# Fitting a minibinder to a VRR-NUC domain

A tryptophan, with its broad indole ring, sits on a strand of our target, a VRR-NUC domain-containing protein from Roseateles. We will follow a 70-residue minibinder against that ring and the loops around it, one mutation at a time. Every structure and every effect on binding described here was predicted by computation, and none was measured.

The target sequence: MTDGFENCVCKLLEAEGYWVRRGVRVNLTQDEKRAIGKTSAPRPIVDLVALHFGRNELLALEAKSYADTPGVKLAQMQEEHEVPAGRFKLFTSERYRTVVLERLKQDLIEGGMANAQSTLTLGLLAGKVNQGQSQAIRDLMAARGWLFWSPDDVKAKMAALQD

The starting binder: DEEDFEEMIEIMEKNLESSNIKELENFIDFQPIQKKGVKKSKLSEKSKKRLNKKMDELIKRYEKLLKEKQ

Structure prediction before any mutation:
Amino acid sequence: MTDGFENCVCKLLEAEGYWVRRGVRVNLTQDEKRAIGKTSAPRPIVDLVALHFGRNELLALEAKSYADTPGVKLAQMQEEHEVPAGRFKLFTSERYRTVVLERLKQDLIEGGMANAQSTLTLGLLAGKVNQGQSQAIRDLMAARGWLFWSPDDVKAKMAALQD
Amino acid sequence: DEEDFEEMIEIMEKNLESSNIKELENFIDFQPIQKKGVKKSKLSEKSKKRLNKKMDELIKRYEKLLKEKQ
């Protein structure tokens, strides 16, 4: 279900010059499904794909309020499994991440929305983070080269947009 | 689909005036790839022709602005 948080971050991305696609299904081949151990699973879905043609940048984003949870925890974001599992598979399974993101980029190239030189960055836009863990998550995401918007980042960006 | 390409063009139009020289060059370099994507699409020939015309008009605006900034 799309909620007000997703609408908010889409507006923020658009204000930064991105064209934003929502609920993007990734068209894995059968070989790719076998590579991630999901030969019968439905296509992976990326919450948001944001494209900045001037910078030739692609963002693959998980964007959730997490309002019905204690918020995102550091442990949930750390890569621990060879077999993809849980709601943070793009962050916790290198095999899943690599296969899904490479196919996403190829889908976009075939659609005329990316090229071989496009950069693709994984990110998390979080509406709620477990108390006391924002900095640790930010450090993890930065070390991995992944984009992170904390709830405070989103709030600050909203305030800046409303001038 | 056709709506997707329209939205892409609208964002490129929105970004035009705020683009620096490198960004303008990237937009211009990207145009042949976008036209190839339209050509390969399942859209009608009428829709493809209309989108190509919009892209050609947009690229002219980018080229003009790039010259003004150089």
């Amino acid at each position: 279900m799309t909620d007000g948080f997703e609408n908010c971050v889409c507006k923020l991305l658009e204000a930064e010059g991105y064209w934003v696609r929502r609920g993007v299904r990734v068209n894995l081949t059968q070989d790719e499904k076998r590579a991630i151990g999901k030969t019968s699973a439905p296509r992976p879905i990326v919450d948001l794909v944001a494209l900045h043609f001037g910078r030739n940048e692609l963002l693959a984003l998980e964007a959730k309020s997490y309002a019905d949870t204690p918020g995102v925890k550091l442990a949930q974001m750390q890569e621990e499994h060879e077999v993809p599992a849980g709601r943070f598979k793009l962050f916790t399974s290198e095999r899943y991440r690599t296969v899904v993101l490479e196919r996403l980029k190829q889908d976009l190239i075939e659609g005329g929305m990316a090229n071989a030189q496009s950069t693709l960055t994984l990110g998390l836009l979080a509406g709620k983070v477990n108390q006391g863990q924002s900095q640790a998550i930010r450090d993890l995401m930065a070390a991995r080269g992944w984009l992170f918007w904390s709830p405070d980042d989103v709030k600050a960006k909203m305030a800046a947009l409303q001038d | 689909d056709e709506e997707d390409f329209e939205e892409m063009i609208e964002i490129m139009e929105k970004n035009l005036e705020s683009s620096n020289i490198k960004e303008l060059e990237n937009f211009i370099d990207f145009q042949p790839i976008q036209k190839k994507g339209v050509k390969k699409s399942k859209l009608s020939e009428k829709s493809k022709k209309r989108l190509n015309k919009k892209m050609d008009e947009l690229i002219k605006r980018y080229e003009k602005l790039l010259k003004e900034k150089q």

The binder met the target with two helices. Helix 1 lay along the tryptophan, W19, and also reached target G17, R21 and F53. Helix 2 covered two target loops, one running from F53 to N56 and the other from G112 to N115. Each mutant was compared with the best design up to that point, which we will call the parent sequence.

## 1. N15V

With N15V in place, the binder was predicted to roughly match the parent sequence. On helix 1, N15 had made a hydrogen bond to the backbone of target G17. Valine still rested against that glycine but had no polar group to offer, and the hydrogen bond from binder E7 to target W19 went too. Apparently neither bond was worth much here. The parent sequence kept N15.

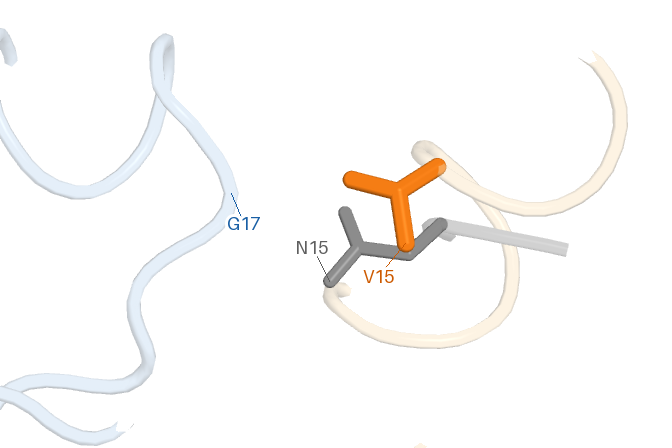
N15V beside target G17, with the old side chain in gray, the new one in orange and the target in blue. Here and below, any dashes link polar atoms that lie close in one sampled model; the description keeps to bonds found in a majority of the models.

## 2. I33Y

With I33Y, the target was engaged about as well as before in the prediction. The isoleucine, on helix 2, had leaned on target G112 and N115, and tyrosine kept only the contact with N115. A larger, aromatic side chain seemed to find nothing extra along this loop, so I33 stayed.

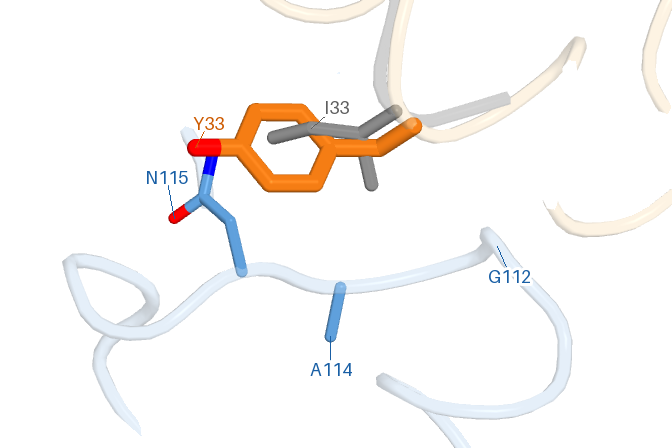
I33Y with target G112, A114 and N115.

## 3. N26Y

For the N26Y mutant, the interface was predicted to bind far worse. N26, on helix 2, had sat against target G54 and hydrogen-bonded to its backbone. With tyrosine, the binder could not be placed reliably, so we have no new contacts to read. Glycine lets a partner come very close to the main chain, and a bulky ring plausibly could not fit where the small amide had. The mutation was dropped.

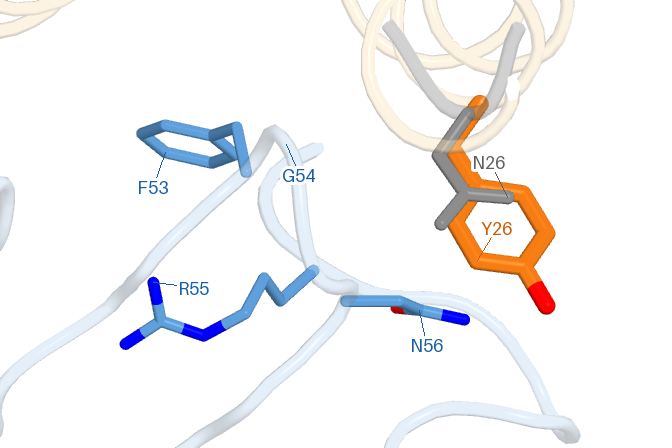
N26Y and the target loop of F53, G54, R55 and N56.

## 4. F30E

F30E was computed to be a probable loss for binding. The phenylalanine had reached from helix 2 to target F53, N56 and A114, spanning both loops. The glutamate mutant had no dependable bound arrangement. A reasonable inference is that a carboxylate, which is costly to take out of water, was a poor substitute for a ring beside target F53. F30 was retained.

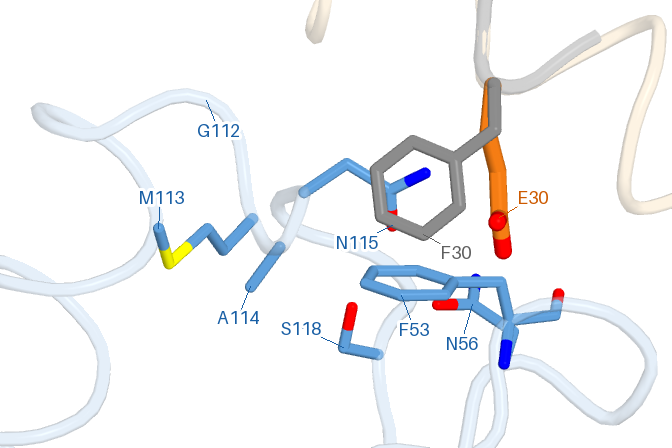
F30E laid onto the parent's pose, with target residues including F53, N56, M113 and A114.

## 5. I11V

I11V was expected to raise affinity for the target. This helix 1 position lay against target W19 both before and after, so the contacts do not explain the gain. Valine is branched and nonpolar like isoleucine but one carbon smaller, and it may simply have sat more comfortably against the indole. V11 became part of the parent sequence.

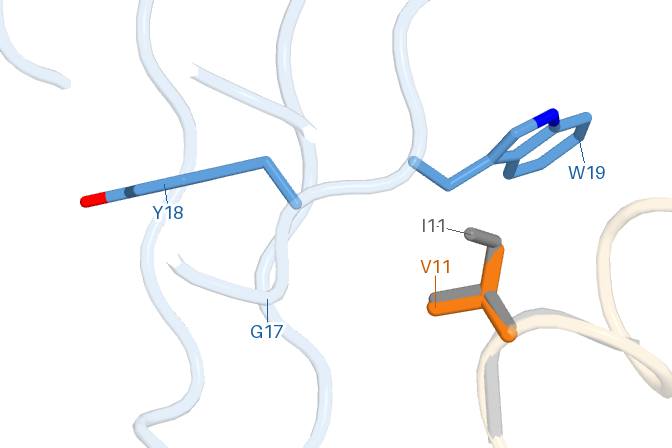
I11V next to target G17, Y18 and W19.

## 6. I33S

Carrying I33S, the binder was modelled as about level with its new parent sequence. In this background, I33 rested on target G112, and serine did the same. A small polar residue could stand in for a larger hydrophobic one, which suggests that little depended on burying this side chain. The mutation was not carried forward.

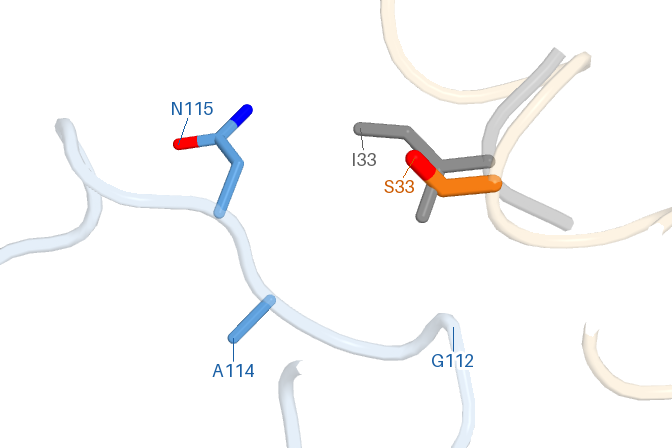
I33S alongside target G112, A114 and N115.

## 7. E7S

With E7S in place, predicted engagement of the target hardly changed. On helix 1, E7 had both lain against target W19 and hydrogen-bonded to it, whereas serine kept just the bond. Elsewhere, binder M12 picked up target F53, binder N15 settled against target G17, and binder F30 traded target N56 for M113. These shifts may have offset the lost packing. E7 remained.

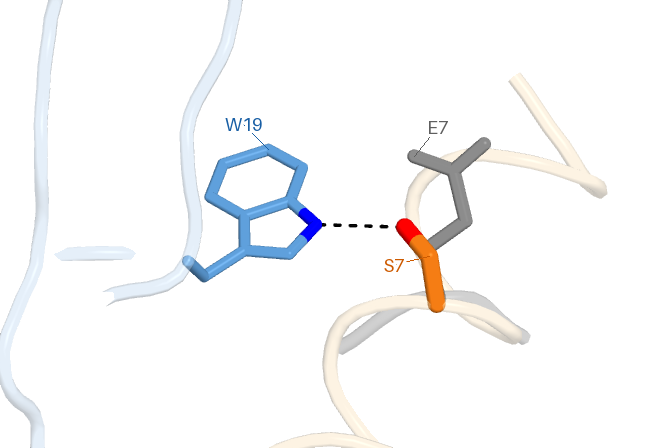
E7S and target W19.

## 8. E23S

The E23S interface was predicted to bind less well. From helix 2, the glutamate had stretched along target G54 and R55. Serine stayed with G54 and even hydrogen-bonded to its backbone, but no longer reached R55. Binder N26 also lost its packing against G54, although binder M12 gained target F53. The new bond apparently could not replace a long, acidic side chain beside an arginine, and E23 was kept.

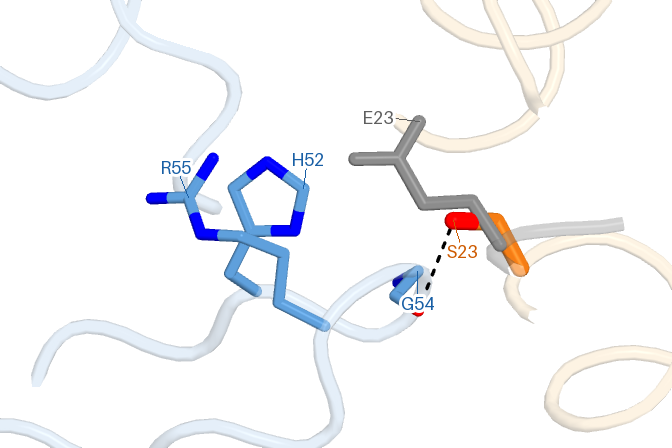
E23S with target H52, G54 and R55.

## 9. D4Q

The prediction for D4Q was that it was probably neutral. D4, early in helix 1, had touched target W19 and formed a salt bridge with target R21, while the uncharged glutamine only grazed them. Salt bridges open to water often contribute little, because both charges are well solvated when apart, and that may have been so here. The parent sequence was unchanged.

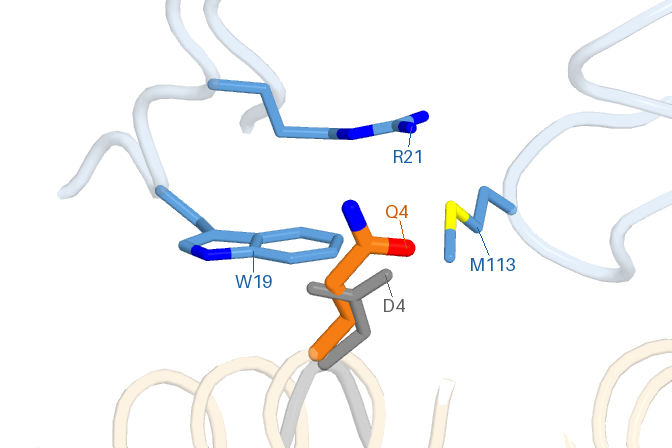
D4Q near target W19, R21 and M113.

## 10. F30P

F30P was expected to lower affinity. The ring had contacted target F53, N56, A114 and N115, whereas proline made no lasting contact. Binder F27 also came away from target F53 and G54, and binder N26 lost its packing on G54, despite new contacts from binder M12, E23 and I33. Proline lacks the backbone NH that a helix uses, so it may have disturbed helix 2 besides removing the ring. It was set aside.

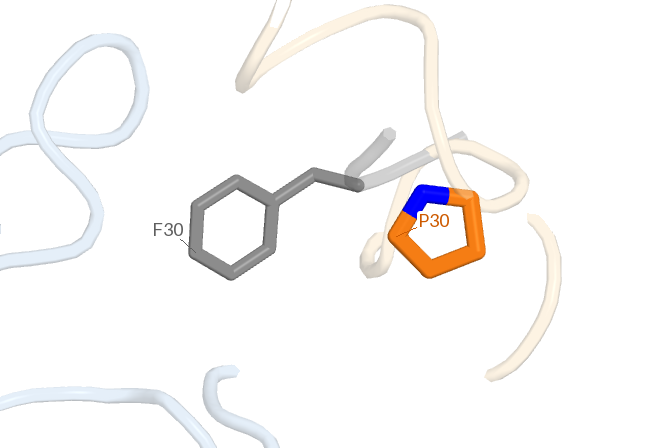
F30P with the old binder laid onto the new pose, and no target residue near enough to be drawn.

## 11. F27V

With F27V in place, the binder was predicted to outperform the parent sequence by a wide margin. F27, on helix 2, had lain against target F53 and G54, and valine touched only F53. Over on helix 1, M12 gained contact with target F53 and N15 with target G17. Perhaps the ring had been too bulky, and a compact nonpolar side chain let both helices settle. V27 joined V11 in the parent sequence.

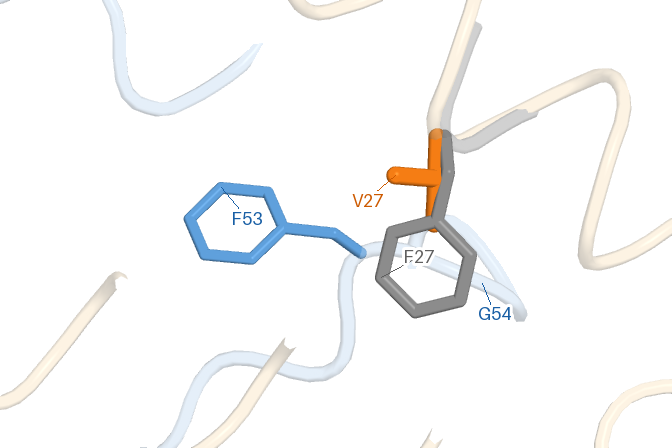
F27V beside target F53 and G54.

## 12. I33S

With I33S on this new background, the target was held about equally well in the model. Isoleucine had rested on target G112, while serine merely brushed G112, A114 and N115. This time the contact all but vanished at no evident cost, which argues that it was peripheral. The parent sequence kept its isoleucine.

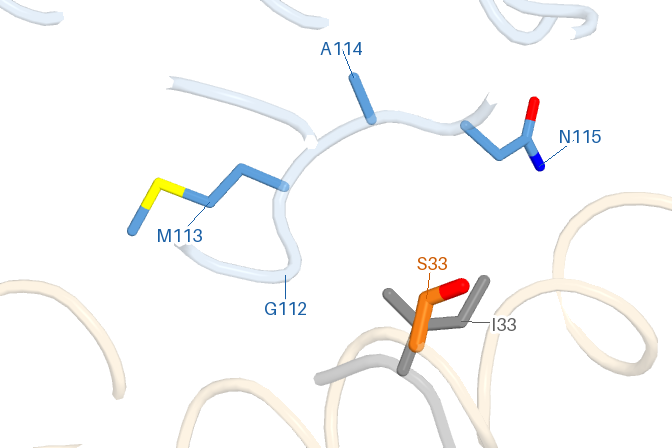
I33S and the target loop of G112, M113, A114 and N115.

## 13. Q34F

For the Q34F mutant, computed binding improved. The glutamine, on helix 2, had only skimmed target F53 and G112, and phenylalanine only skimmed G112, so direct contact does not account for the result. One turn away, binder F30 gained target M113 and gave up N56, A114 and N115. The new ring may have acted indirectly, by steering F30 toward the methionine or by firming up the binder itself. F34 was carried forward with V11 and V27.

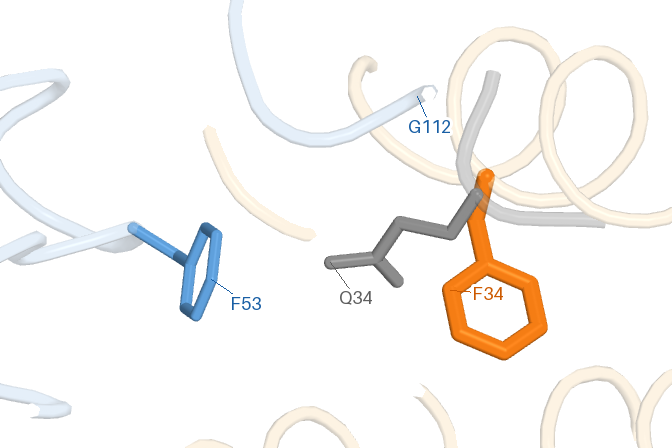
Q34F with target F53 and G112.

## 14. M8G

M8G came out of the prediction as probably a weaker binder. From helix 1, the methionine had touched target W19, F53 and M113, tying together nonpolar residues from the strand and both loops. Glycine scarcely reached W19 and F53. Binder F5 found target M113, and binder F30 added G112 and A114, but this apparently did not make up for the missing side chain. Glycine may also have loosened the helix. M8 stayed.

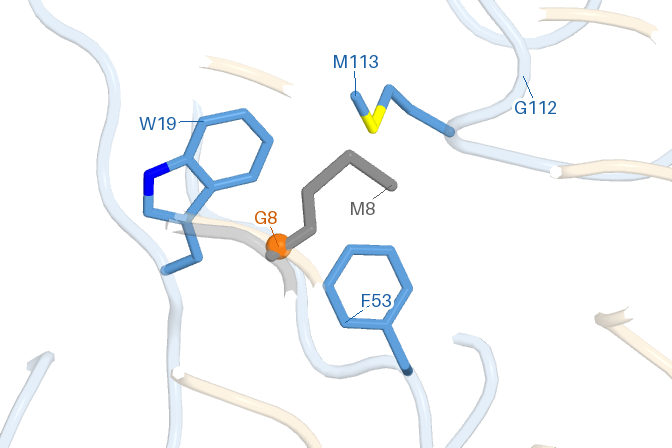
M8G among target W19, F53, G112 and M113.

## 15. E23P

E23P was expected to lower affinity sharply. Proline kept the contact with target G54 but lost R55, as serine had at this position. The hydrogen bond from binder K14 to the backbone of target E14 also disappeared. The shared loss points to R55 as a useful partner, and proline's constraint on the helix 2 backbone might explain the heavier penalty. The mutation was discarded.

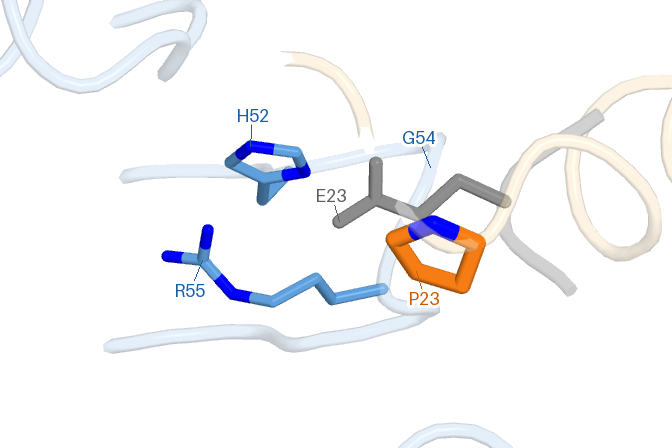
E23P near target H52, G54 and R55.

## 16. K22E

With K22E, the binder was predicted to perform much like the parent sequence. This mutation reversed a charge on helix 2, right beside E23, yet lysine and glutamate alike made only glancing contact with target G54. The side chain was presumably too far from the target for its charge to matter much. K22 was left in place.

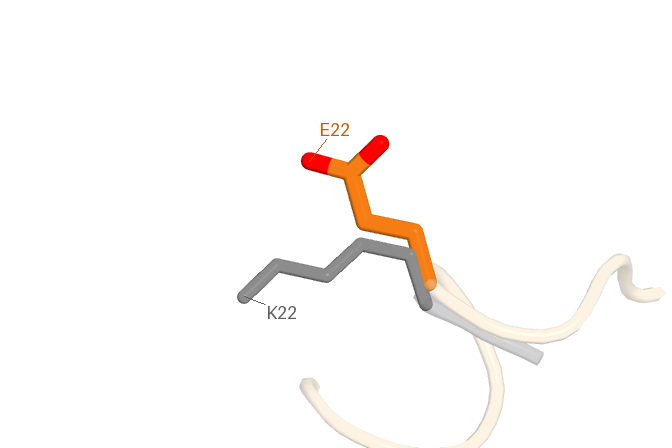
K22E, with no target residue close enough to be drawn.

## 17. I33S

With I33S now next to F34, modelled engagement of the target was again about the same. Isoleucine had lain against target G112 and N115, and serine hardly touched that loop. Meanwhile, binder E23 formed a salt bridge with target R55, and binder F30 reached target A114. Those additions brought no clear net gain, and the serine was not adopted.

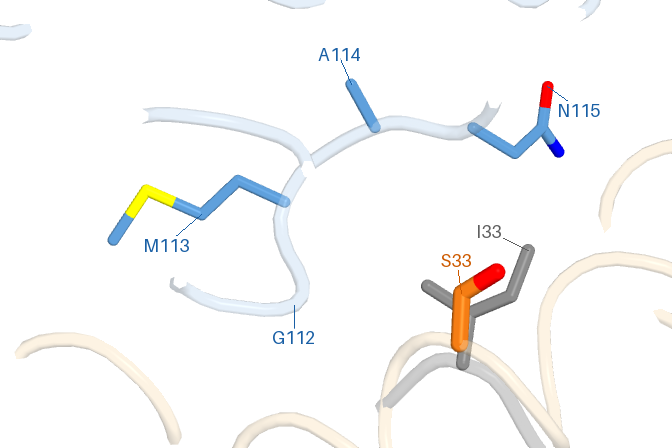
I33S shown with target G112, M113, A114 and N115.

## 18. M8H

The M8H interface was predicted to bind much more weakly. Histidine kept methionine's contacts with target F53 and M113 but lost W19, while binder F5 gained target M113 and binder F30 gained A114. A rigid, polar ring probably sat badly in these nonpolar surroundings. Notice that the penalty was larger than for glycine, so an ill-suited side chain seemed to cost more than an empty space. M8 was retained.

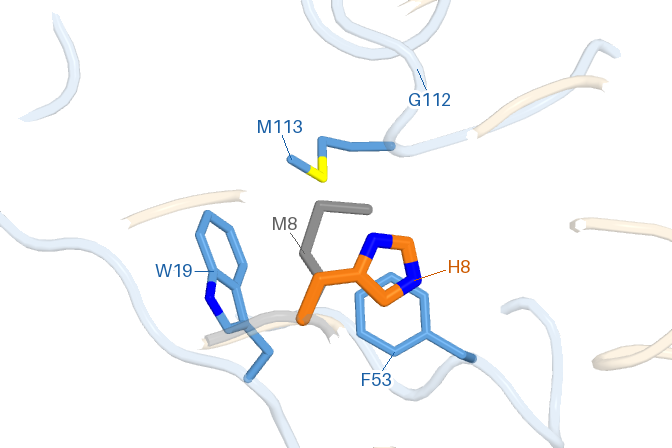
M8H with target W19, F53, G112 and M113.

## 19. M8F

M8F was, by prediction, probably a far poorer binder. Phenylalanine touched target W19, F53 and M113, just as methionine had, so the contacts alone offer no explanation. Taken with glycine and histidine, the result suggests that shape mattered as well as hydrophobicity: a slender, flexible methionine can bend between neighbours where a flat ring cannot. The parent sequence kept M8.

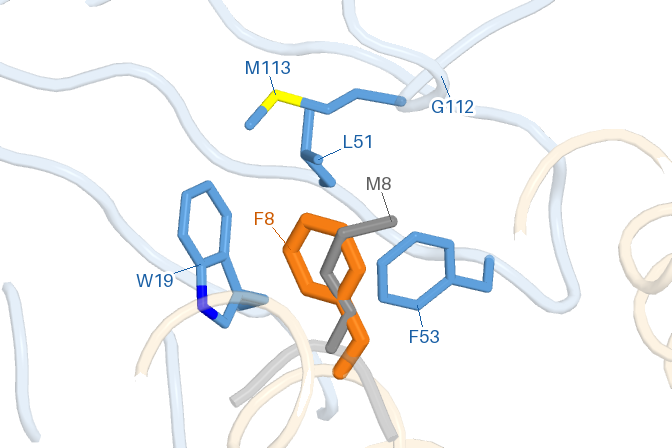
M8F among target W19, L51, F53, G112 and M113.

## What this target wants from a binder

The best design overall carried I11V, F27V and Q34F. It was predicted to bind far better than the starting binder, and its interface was modelled with confidence.

Its sequence: DEEDFEEMIEVMEKNLESSNIKELENVIDFQPIFKKGVKKSKLSEKSKKRLNKKMDELIKRYEKLLKEKQ

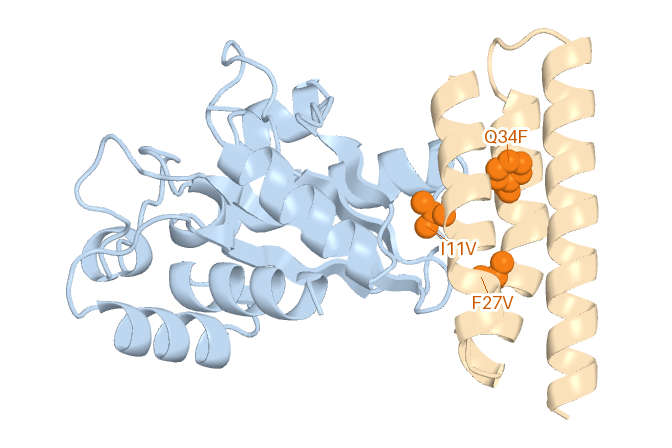
The whole final complex, with the target in pale blue, the binder in pale orange and the side chains changed by I11V, F27V and Q34F as orange spheres.

The predictions favored a nonpolar centre built around target W19, F53 and M113. Binder M8 reached all of them, F30 lay against F53 and M113, and M12 added to the cover over F53. Position 8 did best with flexible methionine and position 30 with its aromatic ring. At positions 11 and 27, facing target W19 and F53 respectively, compact valine was preferred to the larger residue it replaced. Phenylalanine was also favored at 34, though seemingly for indirect reasons.

Along target G54 and R55, the predictions favored a small amide at binder position 26, able to bond to the glycine's backbone, and a glutamate at 23, long enough to reach the arginine. Binder positions 4, 7, 15, 22 and 33 tolerated the substitutions tried, even when a hydrogen bond or salt bridge was lost.

They argued against glycine or a ring at position 8, a bulky aromatic at 26 or 27, a short serine at 23, a negative charge at 30, and proline at either 23 or 30. In these models, a side chain that fitted its place counted for more than one that simply touched more of the target.